Mutations in a nanobody designed against an ArnR1-like winged helix-turn-helix protein

The target was an ArnR1-like winged helix-turn-helix domain-containing protein from unclassified Candidatus Bathyarchaeota, possibly represented here by a single domain.

Target sequence: MKETYKKSDWIRPFNVVISSDINIRILSTIDKLGKISDKELLELSRARNKGIFEYNMTQLIRLRLINSKTPYYLTKLGKEITNRLKTVLP

Starting nanobody (VHH), numbered sequentially rather than by an antibody scheme: QVQLVESGGGLVQPGGSLRLSCVASGFISRYSVMNWFRQAPGKEREFVAGVLLVINLIYYADSVKGRFTVSRDDAKNTVYLQMNSLKPEDTGVYYCKRINLKDLTPLWGQGTQVTVSS

Co-folded model of the target and the binder:
């Protein structure tokens, strides 16, 4: 399904992402490494355990920032969120 | 090492107001996110409000939007949470959390108790 994103469609997902260091780490890792398995992503996320990792993954999938099946990759919205994070860093 | 200290909690009647402060004991990079969380007894810690310092992007949980206001005083290394129209559901320990976006290290304060009851 092709979606057209409104000006405000990214704001809520962005706020959810920046409230969680685990979510930031998951998105940044997928952006840097490309398609990635859930085992590799769990390790790189530094989540304290698998339950926390899966909770955050579910949140990111529900927000449509990443695809729902391995190997994981960023959706169009996920790439926009990640790019916006990069613009606030030197 | 930087420490975060919350203050300003207390006992207040429904409809009342409180102003919380989160003071950092050292340098906080402008590339940090400063968040407020709260935890009621027997419940999980939940997000309340936050600010991304470098662009002053302020954001709120739906349950507090319109009642709570985040502000900051960079000269004092302080972030504030102004809480108006308080409800019993706002009762809990309020925590300040910083995420440094450059290395993604989190930092938590010890919390300040807010109790809203008649």
């Amino acid at each position: 399904m092709k979606e057209t994103y409104k000006k405000s469609d990214w704001i809520r997902p962005f706020n959810v992402v920046i409230s969680s260091d685990i979510n930031i780490r998951i998105l940044s890792t997928i952006d840097k490494l490309g398609k990635i398995s859930d085992k590799e992503l769990l390790e790189l996320s530094r989540a304290r355990n698998k339950g926390i990792f899966e909770y955050n993954m579910t949140q990111l999938i529900r927000l449509r920032l990443i695809n729902s099946k391995t190997p994981y990759y960023l959706t169009k919205l996920g790439k926009e969120i990640t790019n916006r994070l990069k613009t606030v860093l030197p | 090492q930087v420490q975060l200290v919350e203050s300003g909690g207390g006992l207040v009647q429904p409809g009342g107001s409180l102003r919380l402060s989160c003071v950092a004991s050292g340098f906080i990079s402008r590339y940090s996110v400063m968040n407020w969380f709260r935890q009621a007894p027997g419940k999980e810690r939940e997000f309340v409000a936050g600010v991304l310092l470098v662009i002053n992007l302020i954001y709120y949980a739906d349950s507090v939007k319109g009642r709570f206001t985040v502000s900051r005083d960079d000269a004092k290394n302080t972030v504030y949470l102004q809480m108006n129209s308080l409800k019993p559901e706002d009762t809990g320990v309020y925590y300040c959390k910083r995420i440094n976006l450059k290395d993604l290290t989190p930092l938590w304060g010890q919390g300040t108790q807010v109790t809203v009851s008649s």

All structures and binding outcomes below were predicted by computation, and none was measured.

The first mutant, L101F in CDR3, ranked lower than the starting design. The original leucine only grazed target residues I24, V88 and L89. The phenylalanine lay against target F14, I18, L85 and V88, and its backbone hydrogen-bonded to R84, but the nanobody as a whole had taken up a different pose. The new contacts therefore belonged to another, less favored arrangement and could not simply be added to the old interface. The starting design remained the current lead.

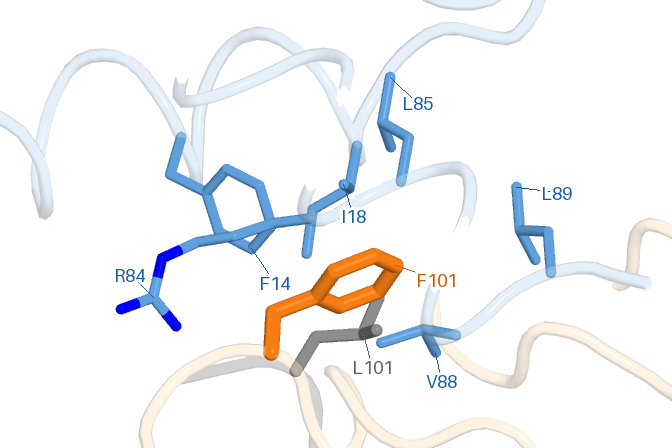
L101F near target F14, I18, R84, L85, V88 and L89, with the old binder overlaid on the new pose (old side chain gray, new side chain orange, target residues blue). Only one of the repeated predictions is pictured each time, with dashes for its possible hydrogen bonds; only those that persist from model to model count as bonds in the text.

Y31H in CDR1, combined with L53S in CDR2, was predicted to impair binding. Nanobody Y31 had rested on V88, L89 and P90, the hydrophobic end of the target sequence. In the mutant the pose changed, and H31 instead formed a hydrogen bond to target N15. Position 53 made no consistent contact as either leucine or serine. Loss of the tyrosine's packing was a plausible cause, although the two mutations were not tested separately.

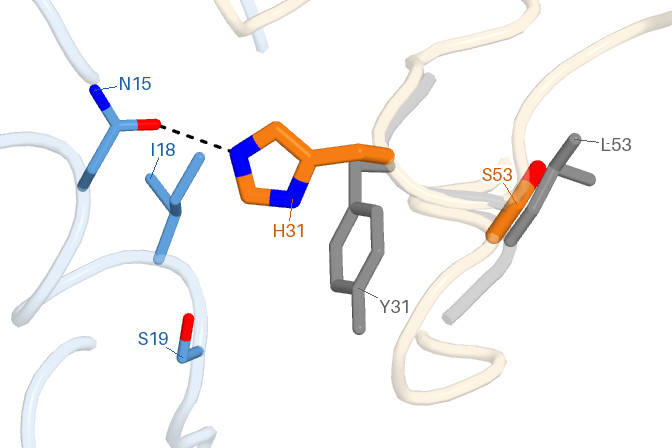
The Y31H/L53S mutant near target N15, I18 and S19, with the old binder overlaid on the new pose.

With N35D in CDR1, predicted affinity fell sharply. The asparagine had made only marginal contact with target I18 and S19, yet the aspartate mutant could not be placed reliably on the target. The two side chains are almost the same size, so the added negative charge may have been the problem, either at the interface or within the nanobody itself.

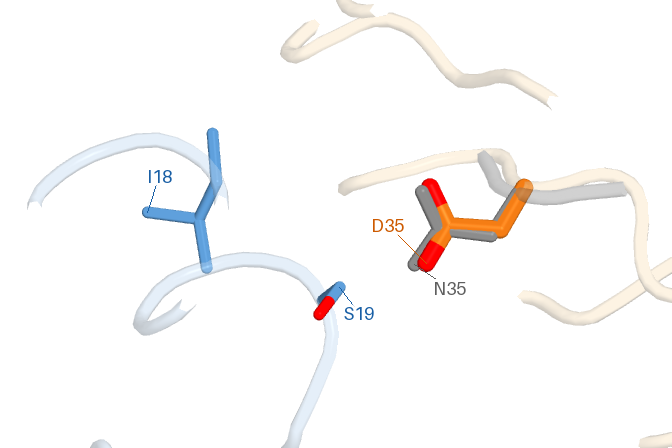
N35D beside target I18 and S19, with the mutant superposed on the earlier pose.

The I55V mutant, altered in CDR2, was predicted to bind much more weakly. I55 had packed against target V88, and with valine no dependable complex emerged. Valine keeps the branched, hydrophobic character of isoleucine but is one carbon shorter, which suggested that this contact needed the reach of the longer side chain.

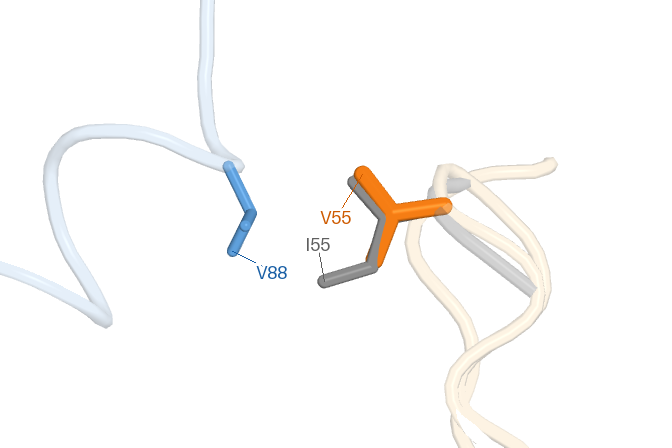
I55V next to target V88, with the mutant superposed on the earlier pose.

P106T in CDR3 was predicted to improve binding. Proline and threonine both lay against target D21, so the contacts did not explain the gain. Replacing proline frees the backbone and adds an amide hydrogen, which may have let the end of the loop settle more comfortably. This mutant became the current lead.

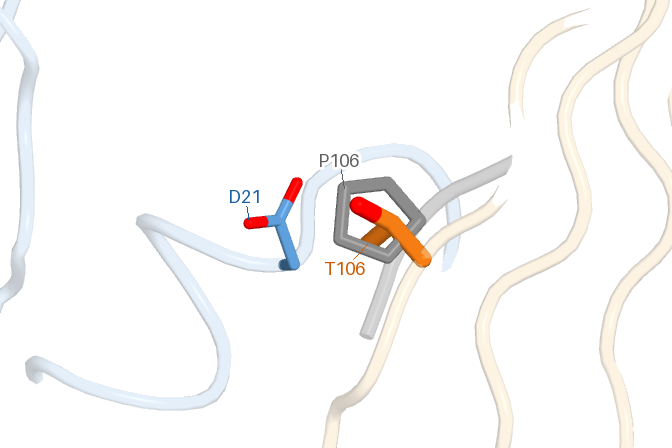
P106T alongside target D21.

Predicted binding was reduced by Y31W in CDR1. The tryptophan kept the tyrosine's packing on target V88, L89 and P90 and added a hydrogen bond to the backbone of V88. Nothing in these contacts accounted for the decline, though the larger ring may have fitted less well. An additional hydrogen bond was evidently no guarantee of a higher rank.

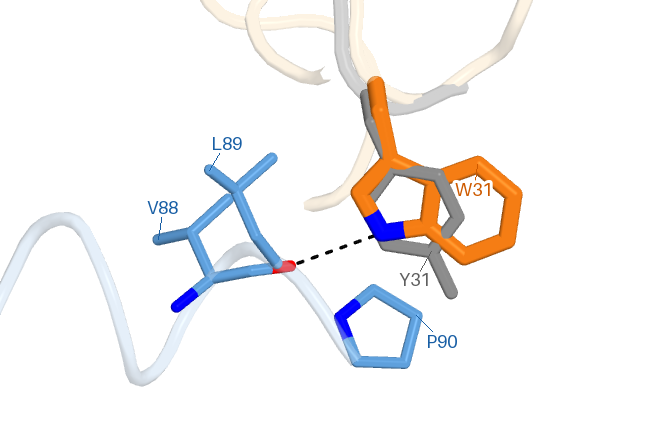
Y31W against target V88, L89 and P90.

L52W in CDR2 ranked far lower than the current lead. The leucine had sat among target F14, I18 and V88, a hydrophobic patch formed where separate helices come together. The tryptophan mutant gave no well-defined binding mode. Its side chain was suitably hydrophobic, but the rigid indole was probably too bulky for the space that leucine had occupied.

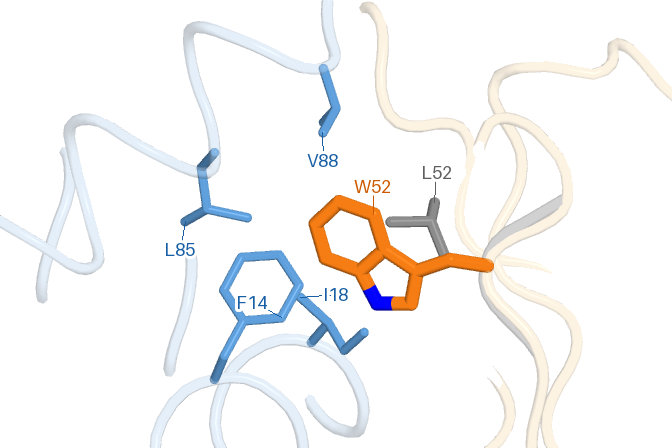
L52W near target F14, I18, L85 and V88, with the mutant superposed on the earlier pose.

Predicted affinity fell steeply with I99R in CDR3. I99 had packed against target S20, in a short loop, and the neighboring D21. Although arginine could in principle pair with that aspartate, the nanobody moved to another pose in which R99 had no lasting contact with the target. The site appeared to suit a compact hydrophobic side chain better than a long charged one, perhaps because nanobody K97 already supplied a salt bridge to D21.

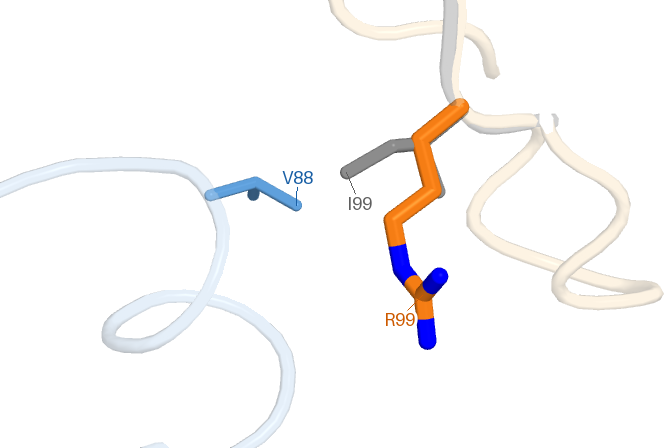
I99R and target V88, with the old binder overlaid on the new pose.

Y31F in CDR1 was predicted to impair binding severely. Where the tyrosine had covered target V88, L89 and P90, the phenylalanine mutant could not be positioned with confidence. The mutation removed only a hydroxyl group, and no hydrogen bond to the target had been seen for that group, so the contacts left the size of the loss unexplained. Both tyrosine and the better-tolerated tryptophan carry a polar group on a large ring, a combination that may have mattered here.

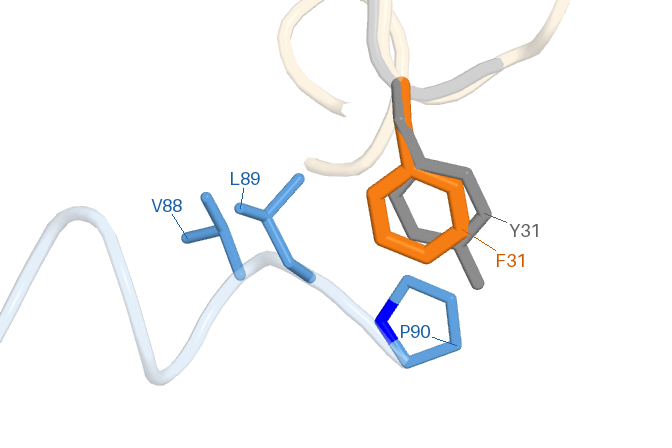
Y31F near target V88, L89 and P90, with the mutant superposed on the earlier pose.

The CDR3 mutant L104Y also ranked far lower. L104 had packed on the target helix at I24 and R25, while its backbone formed a hydrogen bond to R25. With tyrosine, no reliable pose was found. A backbone hydrogen bond does not require a particular side chain, so the likelier difficulty was accommodating the longer, hydroxyl-tipped ring against the helix.

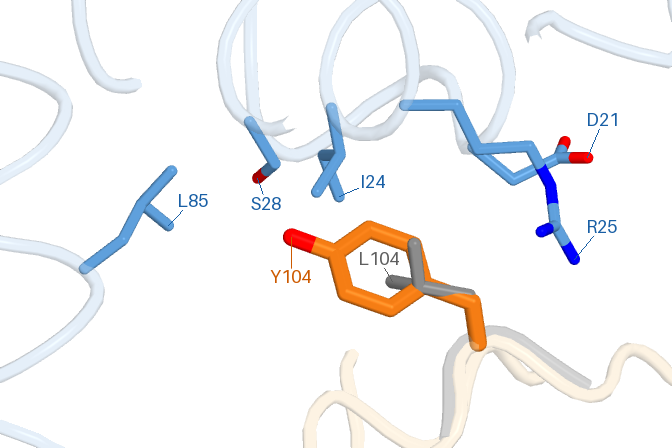
L104Y near target D21, I24, R25, S28 and L85, with the mutant superposed on the earlier pose.

Predicted binding was improved when R30K in CDR1 was combined with K102T in CDR3. Neither arginine nor lysine at position 30 touched the target consistently, and position 102 rested on target P90 both before and after. A short, uncharged threonine may have suited the proline ring better than a flexible lysine, but the contacts showed no clear cause, and neither mutation could be credited alone. Both were carried forward with P106T in the current lead.

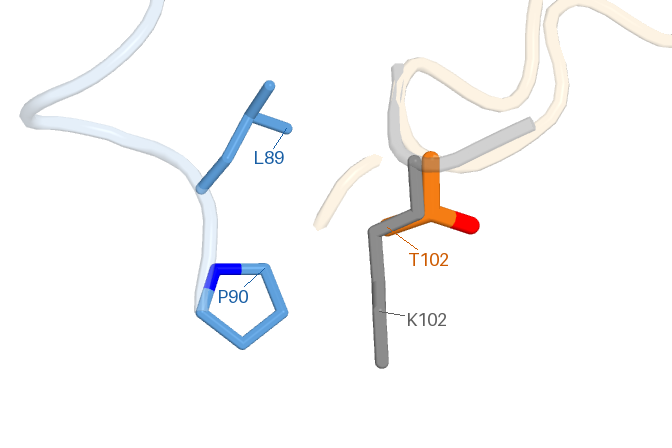
K102T beside target L89 and P90.

A mutant pairing L57A in CDR2 with I99M in CDR3 was predicted to bind far more weakly. In the current lead, L57 lay on target F14, and I99 on S19, S20 and D21. The double mutant had no convincing pose. Alanine removed most of the side chain that had reached F14, while methionine replaced a stiff, branched residue with a flexible one. Either change, or both, could have been responsible.

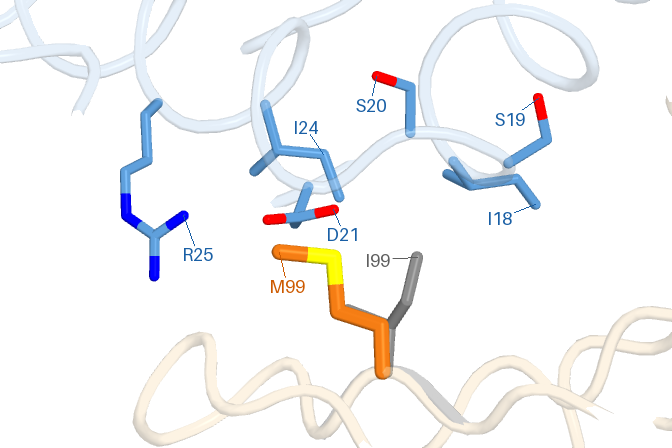
I99M near target I18, S19, S20, D21, I24 and R25, with the mutant superposed on the earlier pose.

Predicted affinity rose with L57Y in CDR2. The leucine had packed only on target F14, whereas the tyrosine extended across F14, N15 and I18 and hydrogen-bonded to N15. A ring with a polar tip seemed well matched to this helix face, where an asparagine sits between hydrophobic residues. The interface also adjusted elsewhere. Nanobody Y59 gained a hydrogen bond to target S19, and K97 gained one to the backbone of the same serine, while L52 lost its packing on F14 and I18, and T106 lost its contact with D21. On balance the exchange was favorable, and L57Y was added to the current lead.

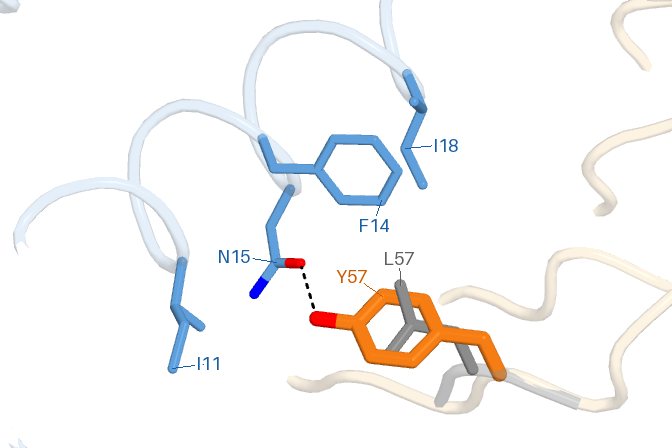
L57Y with target I11, F14, N15 and I18.

D103W in CDR3 greatly reduced predicted binding. The aspartate had only brushed target R25, and the tryptophan mutant yielded no trustworthy complex. So light a contact did not readily explain the loss. The negative charge may have been useful near the arginine, or the small polar residue may have helped shape the loop that presents nanobody L104.

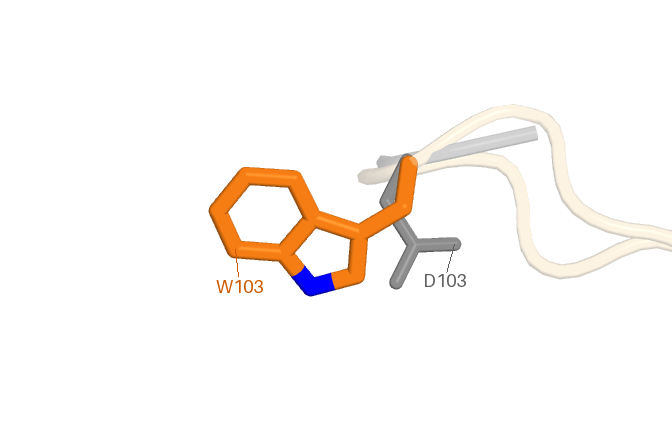
D103W with the mutant superposed on the earlier pose, with no target residue near enough to be drawn.

Y59F in CDR2, together with L104F in CDR3, ranked lower than the current lead. F59 still packed on target N15 and I18 but lacked the hydroxyl that had bonded to S19. F104 preserved the leucine's packing on I24 and R25 and its backbone hydrogen bond, so a ring could be accommodated there, at least without tyrosine's hydroxyl. Elsewhere, nanobody K97 lost its hydrogen bond to the S19 backbone, and T106 regained contact with D21. The weakened bonding around S19 was the most apparent explanation, but a cost from L104F could not be excluded.

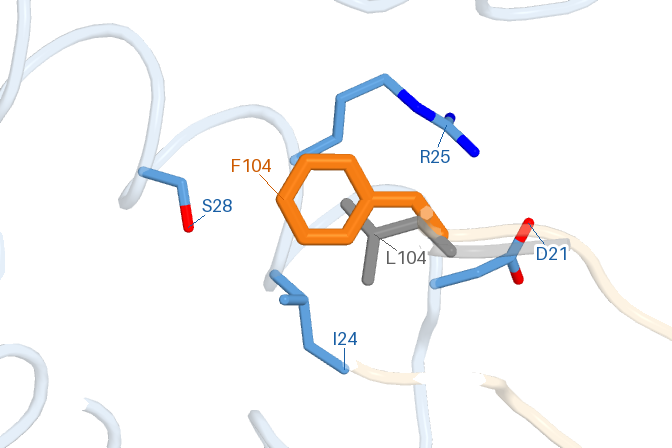
L104F beside target D21, I24, R25 and S28.

Y57V in CDR2 was predicted to impair binding greatly. The tyrosine had spanned target F14, N15 and I18 and hydrogen-bonded to N15, and the valine mutant had no dependable pose. Valine is short and offers no side-chain hydrogen bond. Taken with the earlier leucine and tyrosine, and consistent with the alanine double mutant, this suggested that position 57 needed enough length to reach the helix.

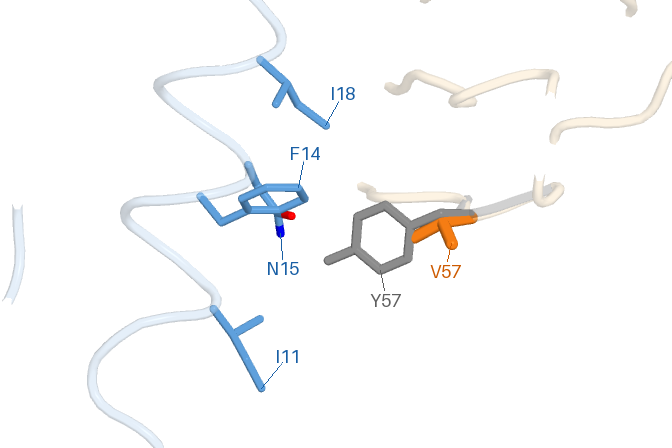
Y57V near target I11, F14, N15 and I18, with the mutant superposed on the earlier pose.

Y31F was tested again, now in the current lead carrying Y57, and ranked far lower. As before, the tyrosine had packed on target V88, L89 and P90, and the phenylalanine mutant could not be placed reliably. The gains made elsewhere had not removed the dependence on this CDR1 tyrosine.

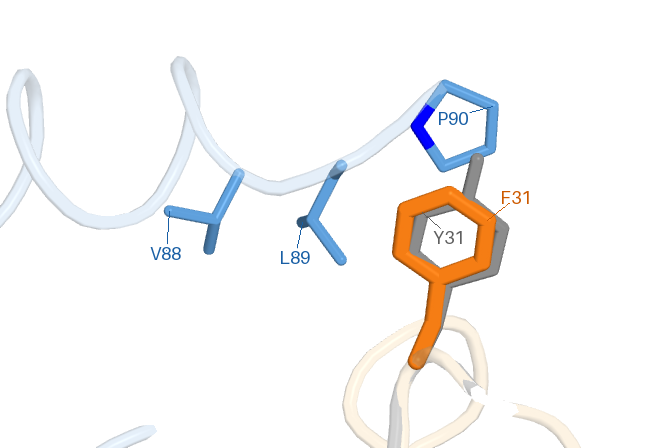
Y31F close to target V88, L89 and P90, with the mutant superposed on the earlier pose.

The best design overall carried R30K, L57Y, K102T and P106T. It ranked far higher than the starting nanobody, and its interface was predicted with confidence.

Final sequence: QVQLVESGGGLVQPGGSLRLSCVASGFISKYSVMNWFRQAPGKEREFVAGVLLVINYIYYADSVKGRFTVSRDDAKNTVYLQMNSLKPEDTGVYYCKRINLTDLTTLWGQGTQVTVSS

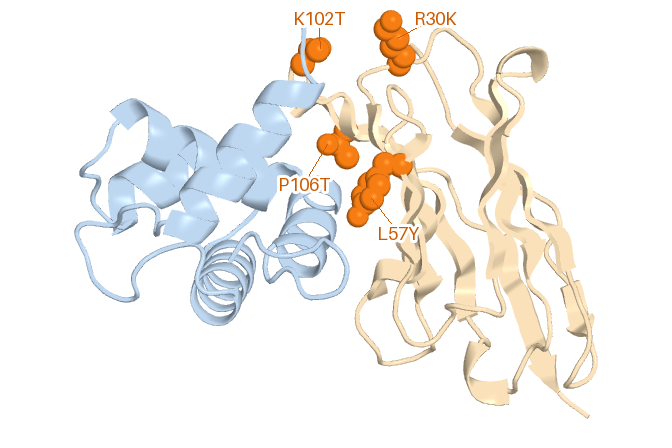
The final complex, with the target in pale blue, the nanobody in pale orange and side chains that differ from the start as orange spheres.

The predictions favored a binder that covered three adjoining parts of the target. On the helix bearing target F14, N15, I18 and S19, they favored tyrosines at nanobody positions 57 and 59, which combined ring packing with hydrogen bonds to N15 and S19. Nanobody N35 and framework F47 also lay against S19, and framework D62 formed a salt bridge with target R12. At the hydrophobic end of the target, from L85 to P90, the favored arrangement had Y31 across V88, L89 and P90, the aliphatic L52 and I55 on V88, L101 on L85 and L89, and T102 on P90. Around target S19 to R25, CDR3 supplied a positive charge at K97 for D21, a branched hydrophobic residue at I99, and L104 for packing on I24 and R25 with a backbone hydrogen bond to R25. Threonine was preferred to proline at nanobody position 106, although it made no steady contact in the final complex.

The predictions disfavored shortening nanobody positions 55 and 57, placing bulky rings at 52, 101 or 103 or tyrosine at 104, introducing aspartate at 35 or arginine at 99, and every replacement tried for Y31. Extra bulk was favored at position 57, where the new side chain matched both the hydrophobic and the polar features of the target surface.